Client: The target is a bacterial coenzyme Q-binding protein with a COQ10 START domain: MANVTVYRTIHSPIEKVWESWDDFGGIYKFNPNLKHSRLIDGSQATGAGAKRQCDISDGKNWIREEVLEYVPHKSMKINIYEGTMPLKSAIATLRFRRVTANRTEVSMAMDFEPKMGLLGKLMLPMMKPKFRGMLNSLLEGNDAFVTQGQLANAV

The starting design is this 92-residue minibinder: SDLEEFFKFFFDDDDDDDLKNFDFSELSEDELEEIEEAMAEILLIILENNLLKLSDEELEKAFKKYFRENLNIKEKHIDFFWKFFKKMIKAQ

This is the structural model for those sequences.
């Protein structure tokens, strides 16, 4: 099981930061790695059991995600259970910490196992930086969305 | 296949037309599995013996020799997987 974790401190109260992520089907609004996202399977809009599909900006790749654990203003654990990524398994864990009344630390950890057996394990040094870059871009987009109202995918 | 998913995620936005246009359906699942195993073995040998310092030409010759000797696939496919492999090792 491999791990990447990224952090960002956002100049916004934790409640506002949480609200942006709590709009589960709307992650495309601040995630520049996505072309679009939506709730699927008639799922509830938020909370444990919420499900979404995210279409990657390359127009070819997609993932499906389900909220497994949900602790308001503290954490979400999200299972990436289906998709076109070269992963046997992937769990994303968001954590939120109030630094001050107007500063929130968001961390996002991705725990994953690559496909392709030995070749996949040998390629981990390539895979980790790519995932770290995608997660950093996501947190940067979240920051701009929450603090400035900036949408990631102004097409 | 696992190889196709890996390629699509990491390399499909590459400017090389040969890489972009490769049709994975031309290979059976058994052939793709053999290719995966061959690339893993070659990569392991390279890493264990510190052979990344070899020139691209030397690595290409060794890669294609191994593929020709151990797999029964067309030369155009060997050429594609050399290009794929080269991109993987350059990303290391």
């Amino acid at each position: 099981m491999a791990n990447v974790t990224v952090y960002r401190t956002i100049h916004s109260p934790i409640e506002k930061v949480w609200e942006s992520w709590d709009d589960f089907g709307g992650i495309y609004k601040f995630n520049p790695n996505l072309k679009h996202s939506r709730l699927i399977d008639g799922s509830q809009a938020t909370g444990a059991g919420a499900k979404r599909q995210c279409d990657i900006s390359d127009g070819k790749n997609w993932i499906r995600e389900e909220v497994l654990e949900y602790v308001p203003h503290k954490s979400m654990k999200i299972n990436i259970y289906e998709g076109t990524m070269p992963l046997k398994s992937a769990i994303a864990t968001l954590r939120f910490r109030r630094v001050t009344a107007n500063r929130t630390e968001v961390s996002m950890a991705m725990d994953f196992e690559p496909k392709m057996g030995l070749l996949g394990k040998l390629m981990l040094p390539m895979m980790k930086p790519k995932f770290r870059g995608m997660l950093n871009s996501l947190l940067e987009g979240n920051d701009a969305f929450v603090t400035q109202g900036q949408l990631a995918n102004a097409v | 296949s696992d190889l196709e998913e890996f390629f699509k995620f990491f390399f499909d936005d590459d400017d090389d037309d040969d890489l972009k246009n490769f049709d994975f359906s031309e290979l059976s699942e058994d052939e793709l599995e053999e290719i995966e195993e061959a690339m893993a073995e070659i990569l392991l040998i390279i890493l264990e013996n510190n052979l990344l310092k070899l020139s691209d030409e030397e690595l290409e010759k060794a890669f294609k020799k191994y593929f020709r000797e151990n797999l029964n696939i067309k030369e155009k496919h060997i050429d594609f997987f050399w290009k794929f492999f080269k991109k993987m090792i350059k990303a290391q």

Where do they meet?

Consultant: Mostly on a greasy helical stretch of the target that includes Leu118, Leu119, Leu122, Met123, Met126 and Met127. Nearby target loops supply Pro86, Met116 and the charged Asp58, Lys60 and Lys115, and a strand supplies Asn61. The binder faces this surface with helices 1, 3 and 5. Every structure and effect here comes from a computed prediction of the interface, not from measurement.

Client: What does Phe9Trp do in the binder's helix 1?

Consultant: It is expected to help, and this variant becomes the best design so far. Phe9 lies against the target's Met85, Pro86, Lys130, Phe131 and Met134. Tryptophan gives up Lys130 and Met134 but reaches Ile56 and Asn61, so its larger ring probably bridges better to the strand side of the site.

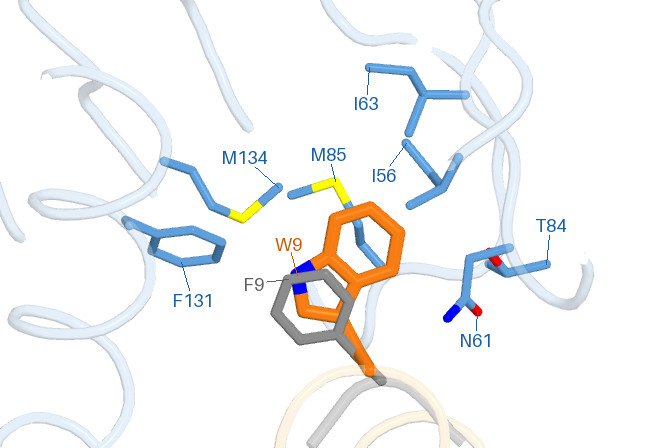
Phe9Trp near target Ile56, Asn61, Met85 and Phe131, with the old side chain gray, the new one orange and target residues blue. Throughout, dashed lines are the polar contacts of just the one model drawn; the text follows the consensus of the predictions, so the two can differ.

Client: And Asp12Ala, in the loop after that helix?

Consultant: Predicted binding is about the same, so Asp12 stays. The aspartate forms a salt bridge with target Lys60 but sits near the negative Asp58. Alanine makes no steady contact, and losing both the attraction and the repulsion may cancel out.

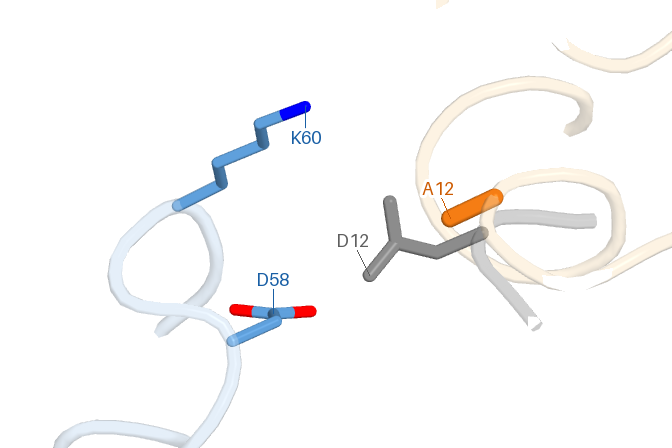
Asp12Ala with target Asp58 and Lys60.

Client: What about Glu36Asp in helix 3?

Consultant: That is a far poorer predicted binder, and it is dropped. Glu36 rests on target Met116. The shorter aspartate instead meets Gly117 and hydrogen-bonds to the backbone of Leu118 and Leu119, while the pose shifts and binder Asp2 loses target Lys115 and Met116. The new bonds apparently cannot make up for the changed seating.

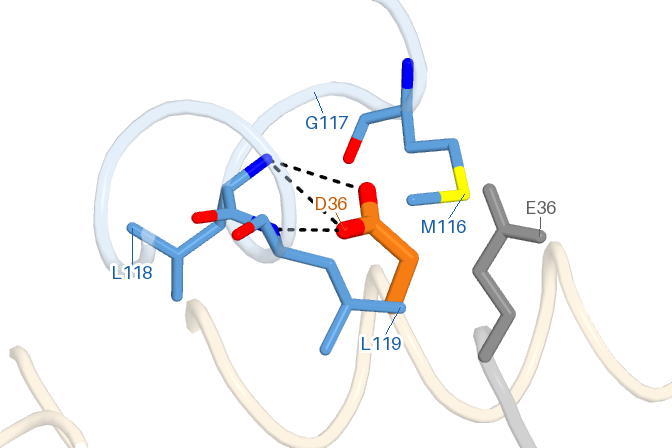
Glu36Asp with target Met116, Gly117, Leu118 and Leu119.

Client: How does Asp12Glu fare?

Consultant: No real change is predicted, and it is not kept. Glutamate retains the salt bridge and adds packing against target Lys60, but it is still close to Asp58. The extra length seems to leave the charge trade-off intact.

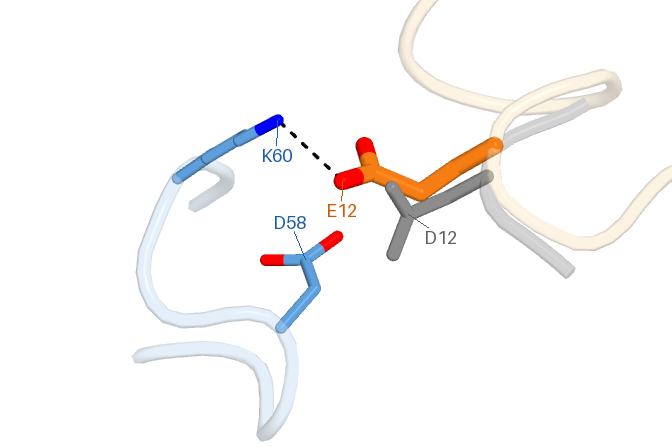
Asp12Glu beside target Asp58 and Lys60.

Client: Phe84Leu, in helix 5?

Consultant: This swap is expected to hurt, so Phe84 remains. Its ring sits against target Met123, whereas leucine only grazes Leu119. The pose shifts, with binder Phe7 and Phe10 picking up Met123. The larger ring may help hold the binder in position.

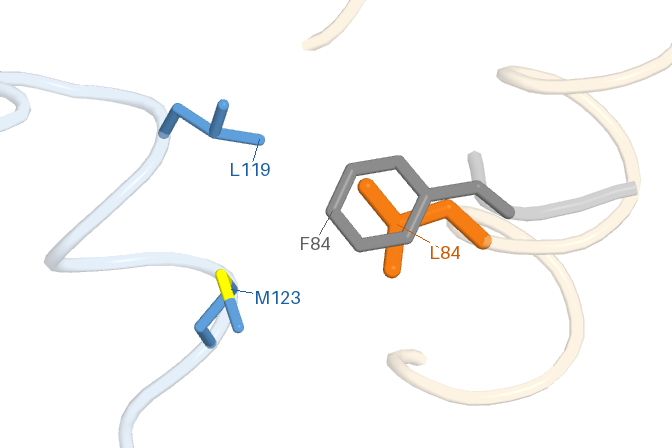
Phe84Leu with target Leu119 and Met123.

Client: What happens with Glu36Ala?

Consultant: The variant is a poorer predicted binder and is set aside. Alanine touches target Leu118 and Leu119 in place of Met116, and again the pose moves and binder Asp2 loses its contacts. Aspartate keeps the charge and does worse still, which suggests that glutamate's reach matters more than charge alone.

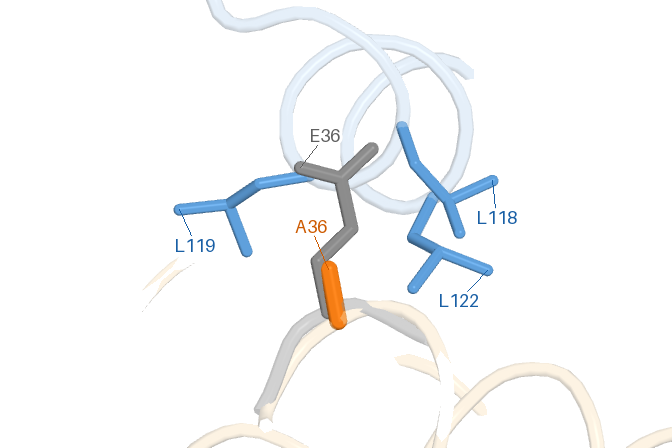
Glu36Ala with target Leu118, Leu119 and Leu122, the old binder laid onto the new pose.

Client: Take Leu3Arg+Glu36Met+Leu43Phe together.

Consultant: They are expected to hurt badly and are discarded. Binder Leu3 and Glu36 normally touch target Met116, while Leu43 nestles against Leu118, Leu119 and Leu122. This variant has no reliable predicted placement. A positive charge by Met116 or a bulky ring among the leucines could be responsible, but no swap can be singled out.

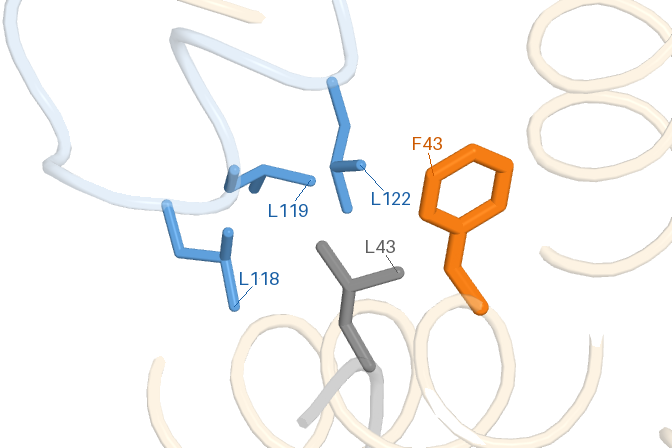
Leu43Phe with target Leu118, Leu119 and Leu122.

Client: And Glu5Lys+Phe6Gly+Trp9Met, all in helix 1?

Consultant: That gives a much poorer predicted binder, with no dependable pose, so none is kept. Lysine reverses the charge that pairs with target Lys115, glycine removes the ring lying on Pro86, Met123 and Met127, and methionine replaces the broad ring reaching Ile56. Any of these could contribute.

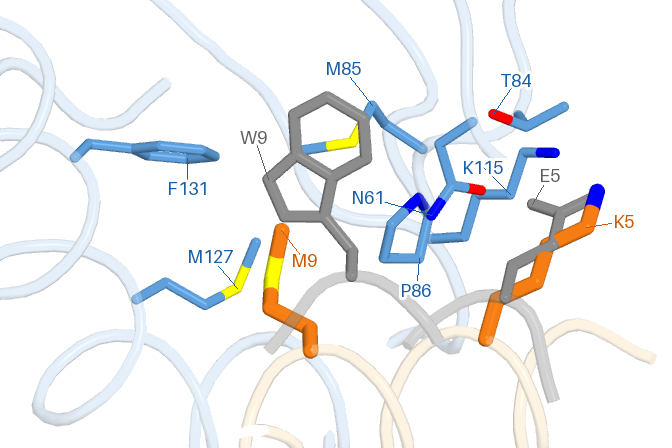
Trp9Met and Glu5Lys with target Asn61, Met85, Pro86 and Lys115.

Client: What of Phe6Leu+Phe11Leu+Ala91Glu?

Consultant: The set is expected to hurt greatly and is not adopted. The binder gives up the Phe6 ring and the Phe11 ring that touches target Met126, and gains a charge where Ala91 brushes Pro125. Its position becomes uncertain. Thinner hydrophobic packing is a plausible cause, though the effects cannot be separated.

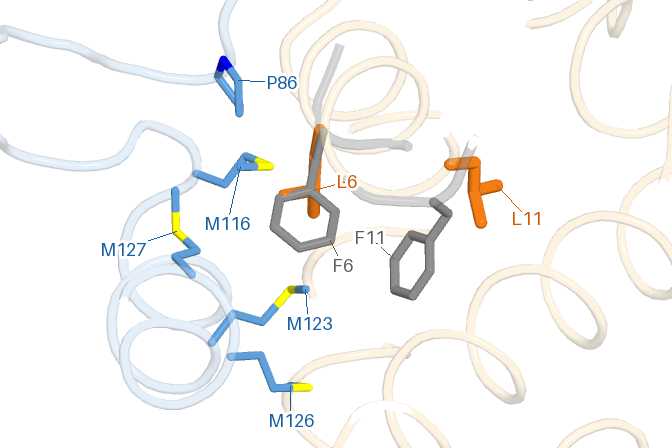
Phe6Leu and Phe11Leu with target Pro86, Met123, Met126 and Met127.

Client: Phe6Ser on its own?

Consultant: It is a far poorer predicted binder, and Phe6 stays. One swap is enough to leave the complex without a trustworthy pose. A small polar serine presumably cannot cover target Pro86, Met123 and Met127 as the ring does, which points to Phe6 as an anchor.

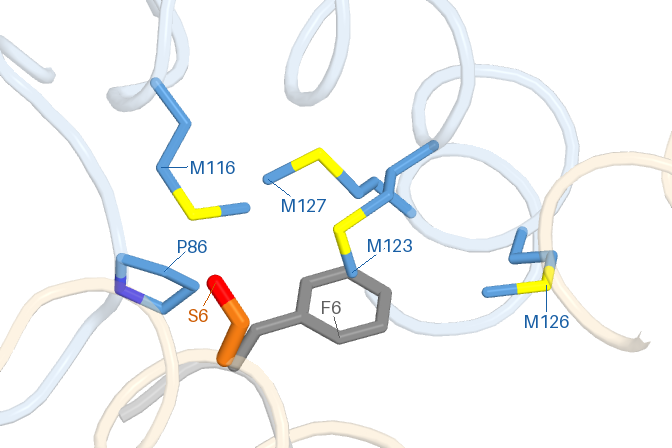
Phe6Ser with target Pro86, Met116, Met123, Met126 and Met127.

Client: How about Ala91Leu, near the end of helix 5?

Consultant: The prediction is essentially unchanged, so alanine is retained. Where Ala91 skims target Pro125, leucine settles against Met126. The chemistry matches, but this spot may be too peripheral for added packing to count.

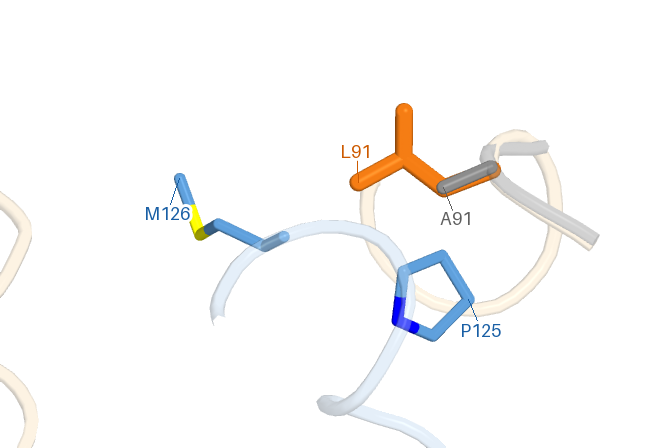
Ala91Leu with target Pro125 and Met126.

Client: What does Asp12Pro do?

Consultant: It is expected to help a great deal, making this the best design so far. The salt bridge goes, but proline lies against target Asp58 without repelling it, and there is now a backbone hydrogen bond to Lys60. Binder Trp9 also gains target Thr84 while losing Phe131. Since alanine removes the charge to no benefit, proline's rigid ring probably matters, shaping the loop to fit.

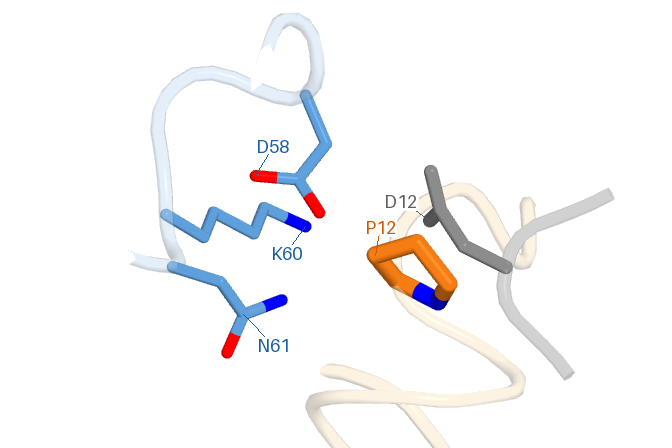
Asp12Pro with target Asp58, Lys60 and Asn61.

Client: With that proline in place, Trp9Tyr?

Consultant: Tyrosine makes a poorer predicted binder, so tryptophan stays. It keeps target Asn61, Met85 and Pro86 and touches Phe131, but loses Ile56, Ile63 and Thr84. Like phenylalanine, its single ring seems too small to span this patch.

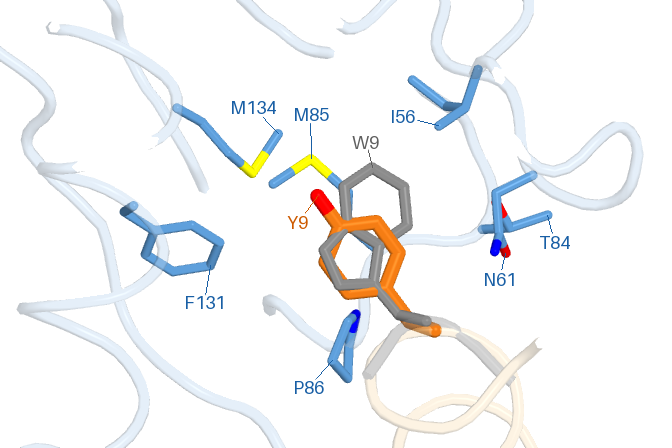
Trp9Tyr with target Ile56, Asn61, Thr84, Met85, Pro86 and Phe131.

Client: And Lys53Gly+Phe80Ile+Gln92Leu?

Consultant: Together they are expected to help, and all three join the best design so far. Binder positions 53, in a loop, and 80, in helix 5, have no lasting target contact before or after. At the binder's tip, Gln92 only grazes target Met126, while leucine packs against Met123. Binder Leu47 also gains target Leu122. Extra hydrophobic contact is a reasonable explanation, but no swap is isolated for credit.

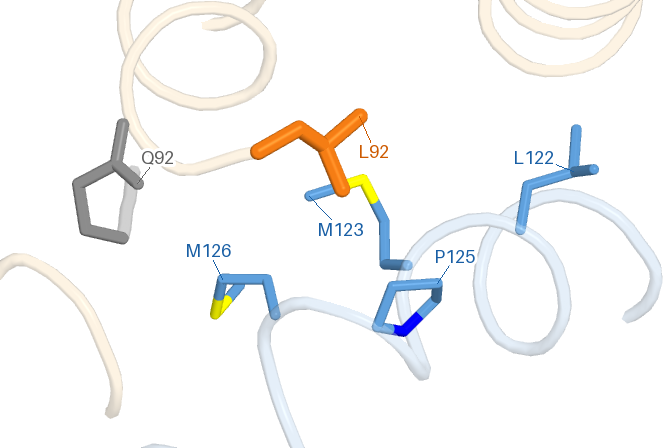
Gln92Leu with target Leu122, Met123, Pro125 and Met126, the old binder laid onto the new pose.

Client: Leu44Ile, in helix 3?

Consultant: Predicted binding holds about level, and Leu44 is kept. Isoleucine retains target Leu122 and adds Leu118, but binder Leu43 loses target Met123 and binder Leu47 loses Leu122. The change in branching appears simply to redistribute the packing.

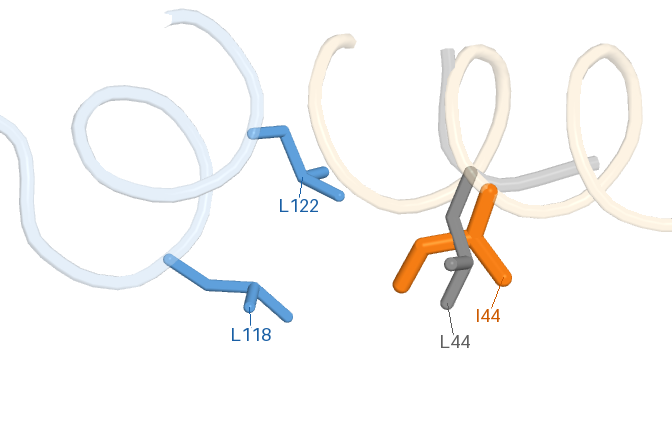
Leu44Ile with target Leu118 and Leu122.

Client: What about Phe6Pro?

Consultant: It is expected to hurt severely and is rejected. In the best design so far, Phe6 contacts target Pro86, Met116, Met123, Met126 and Met127, and with proline no convincing pose emerges. Losing the aromatic ring is the likely cause, as with serine, and proline may also distort helix 1.

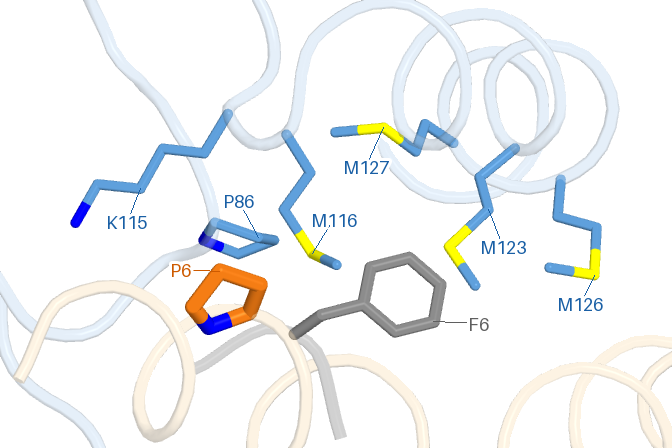
Phe6Pro with target Pro86, Met116, Met123, Met126 and Met127.

Client: And Glu36Asp+Ala40Tyr+Ala91Met?

Consultant: This is a much poorer predicted binder and is not carried forward. Asp36 loses target Met116 and hardly reaches Leu119, Tyr40 trades Leu119 for Leu122, and Met91 leans on Met126. Binder Leu3, Phe6 and Phe10 lose target Met116, Pro86 and Met126, respectively. Glu36Asp is suspect because it is predicted to hurt alone, although the bulky tyrosine may also push the surfaces apart.

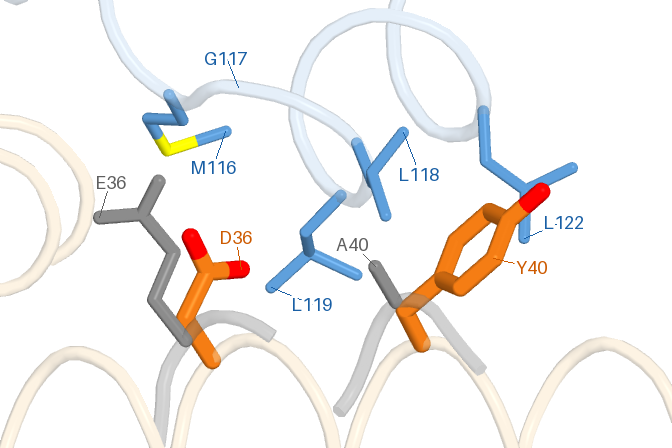
Ala40Tyr and Glu36Asp with target Met116, Leu118, Leu119 and Leu122.

Client: Which design is best overall?

Consultant: The one carrying Phe9Trp+Asp12Pro+Lys53Gly+Phe80Ile+Gln92Leu. It is a far better predicted binder than the start, with a confidently modelled interface.

Its sequence is: SDLEEFFKWFFPDDDDDDLKNFDFSELSEDELEEIEEAMAEILLIILENNLLGLSDEELEKAFKKYFRENLNIKEKHIDIFWKFFKKMIKAL

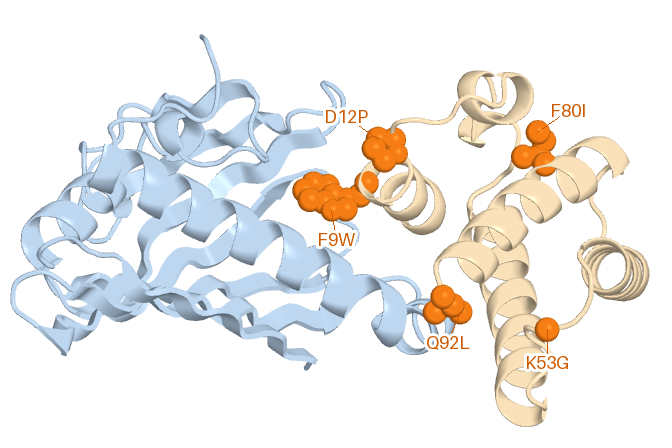
The final complex, with the target pale blue, the binder pale orange and the side chains that differ from the start as orange spheres.

Client: So what does this target want from a binder?

Consultant: The predictions favor large aromatic side chains on helix 1: phenylalanine at position 6 against the target's Pro86 and methionines, and tryptophan at 9 reaching Ile56 and Ile63. Phe10 covers target Met126 and Met127 beside them, though it is never varied. At binder position 12, proline does better against target Asp58 and Lys60 than an acid or alanine.

On helix 3 they favor glutamate at 36, long enough to reach target Met116, with binder Ala40, Leu43, Leu44 and Leu47 meeting the target's leucines. Phenylalanine is preferred to leucine at binder position 84, and leucine at 92 suits target Met123, though its evidence is shared with two other swaps.

They argue against removing the ring at binder position 6, shrinking the one at 9 or shortening the side chain at 36. Added contact alone, as at 44 or 91, brings no predicted gain, and each swap that shifts the pose is expected to hurt.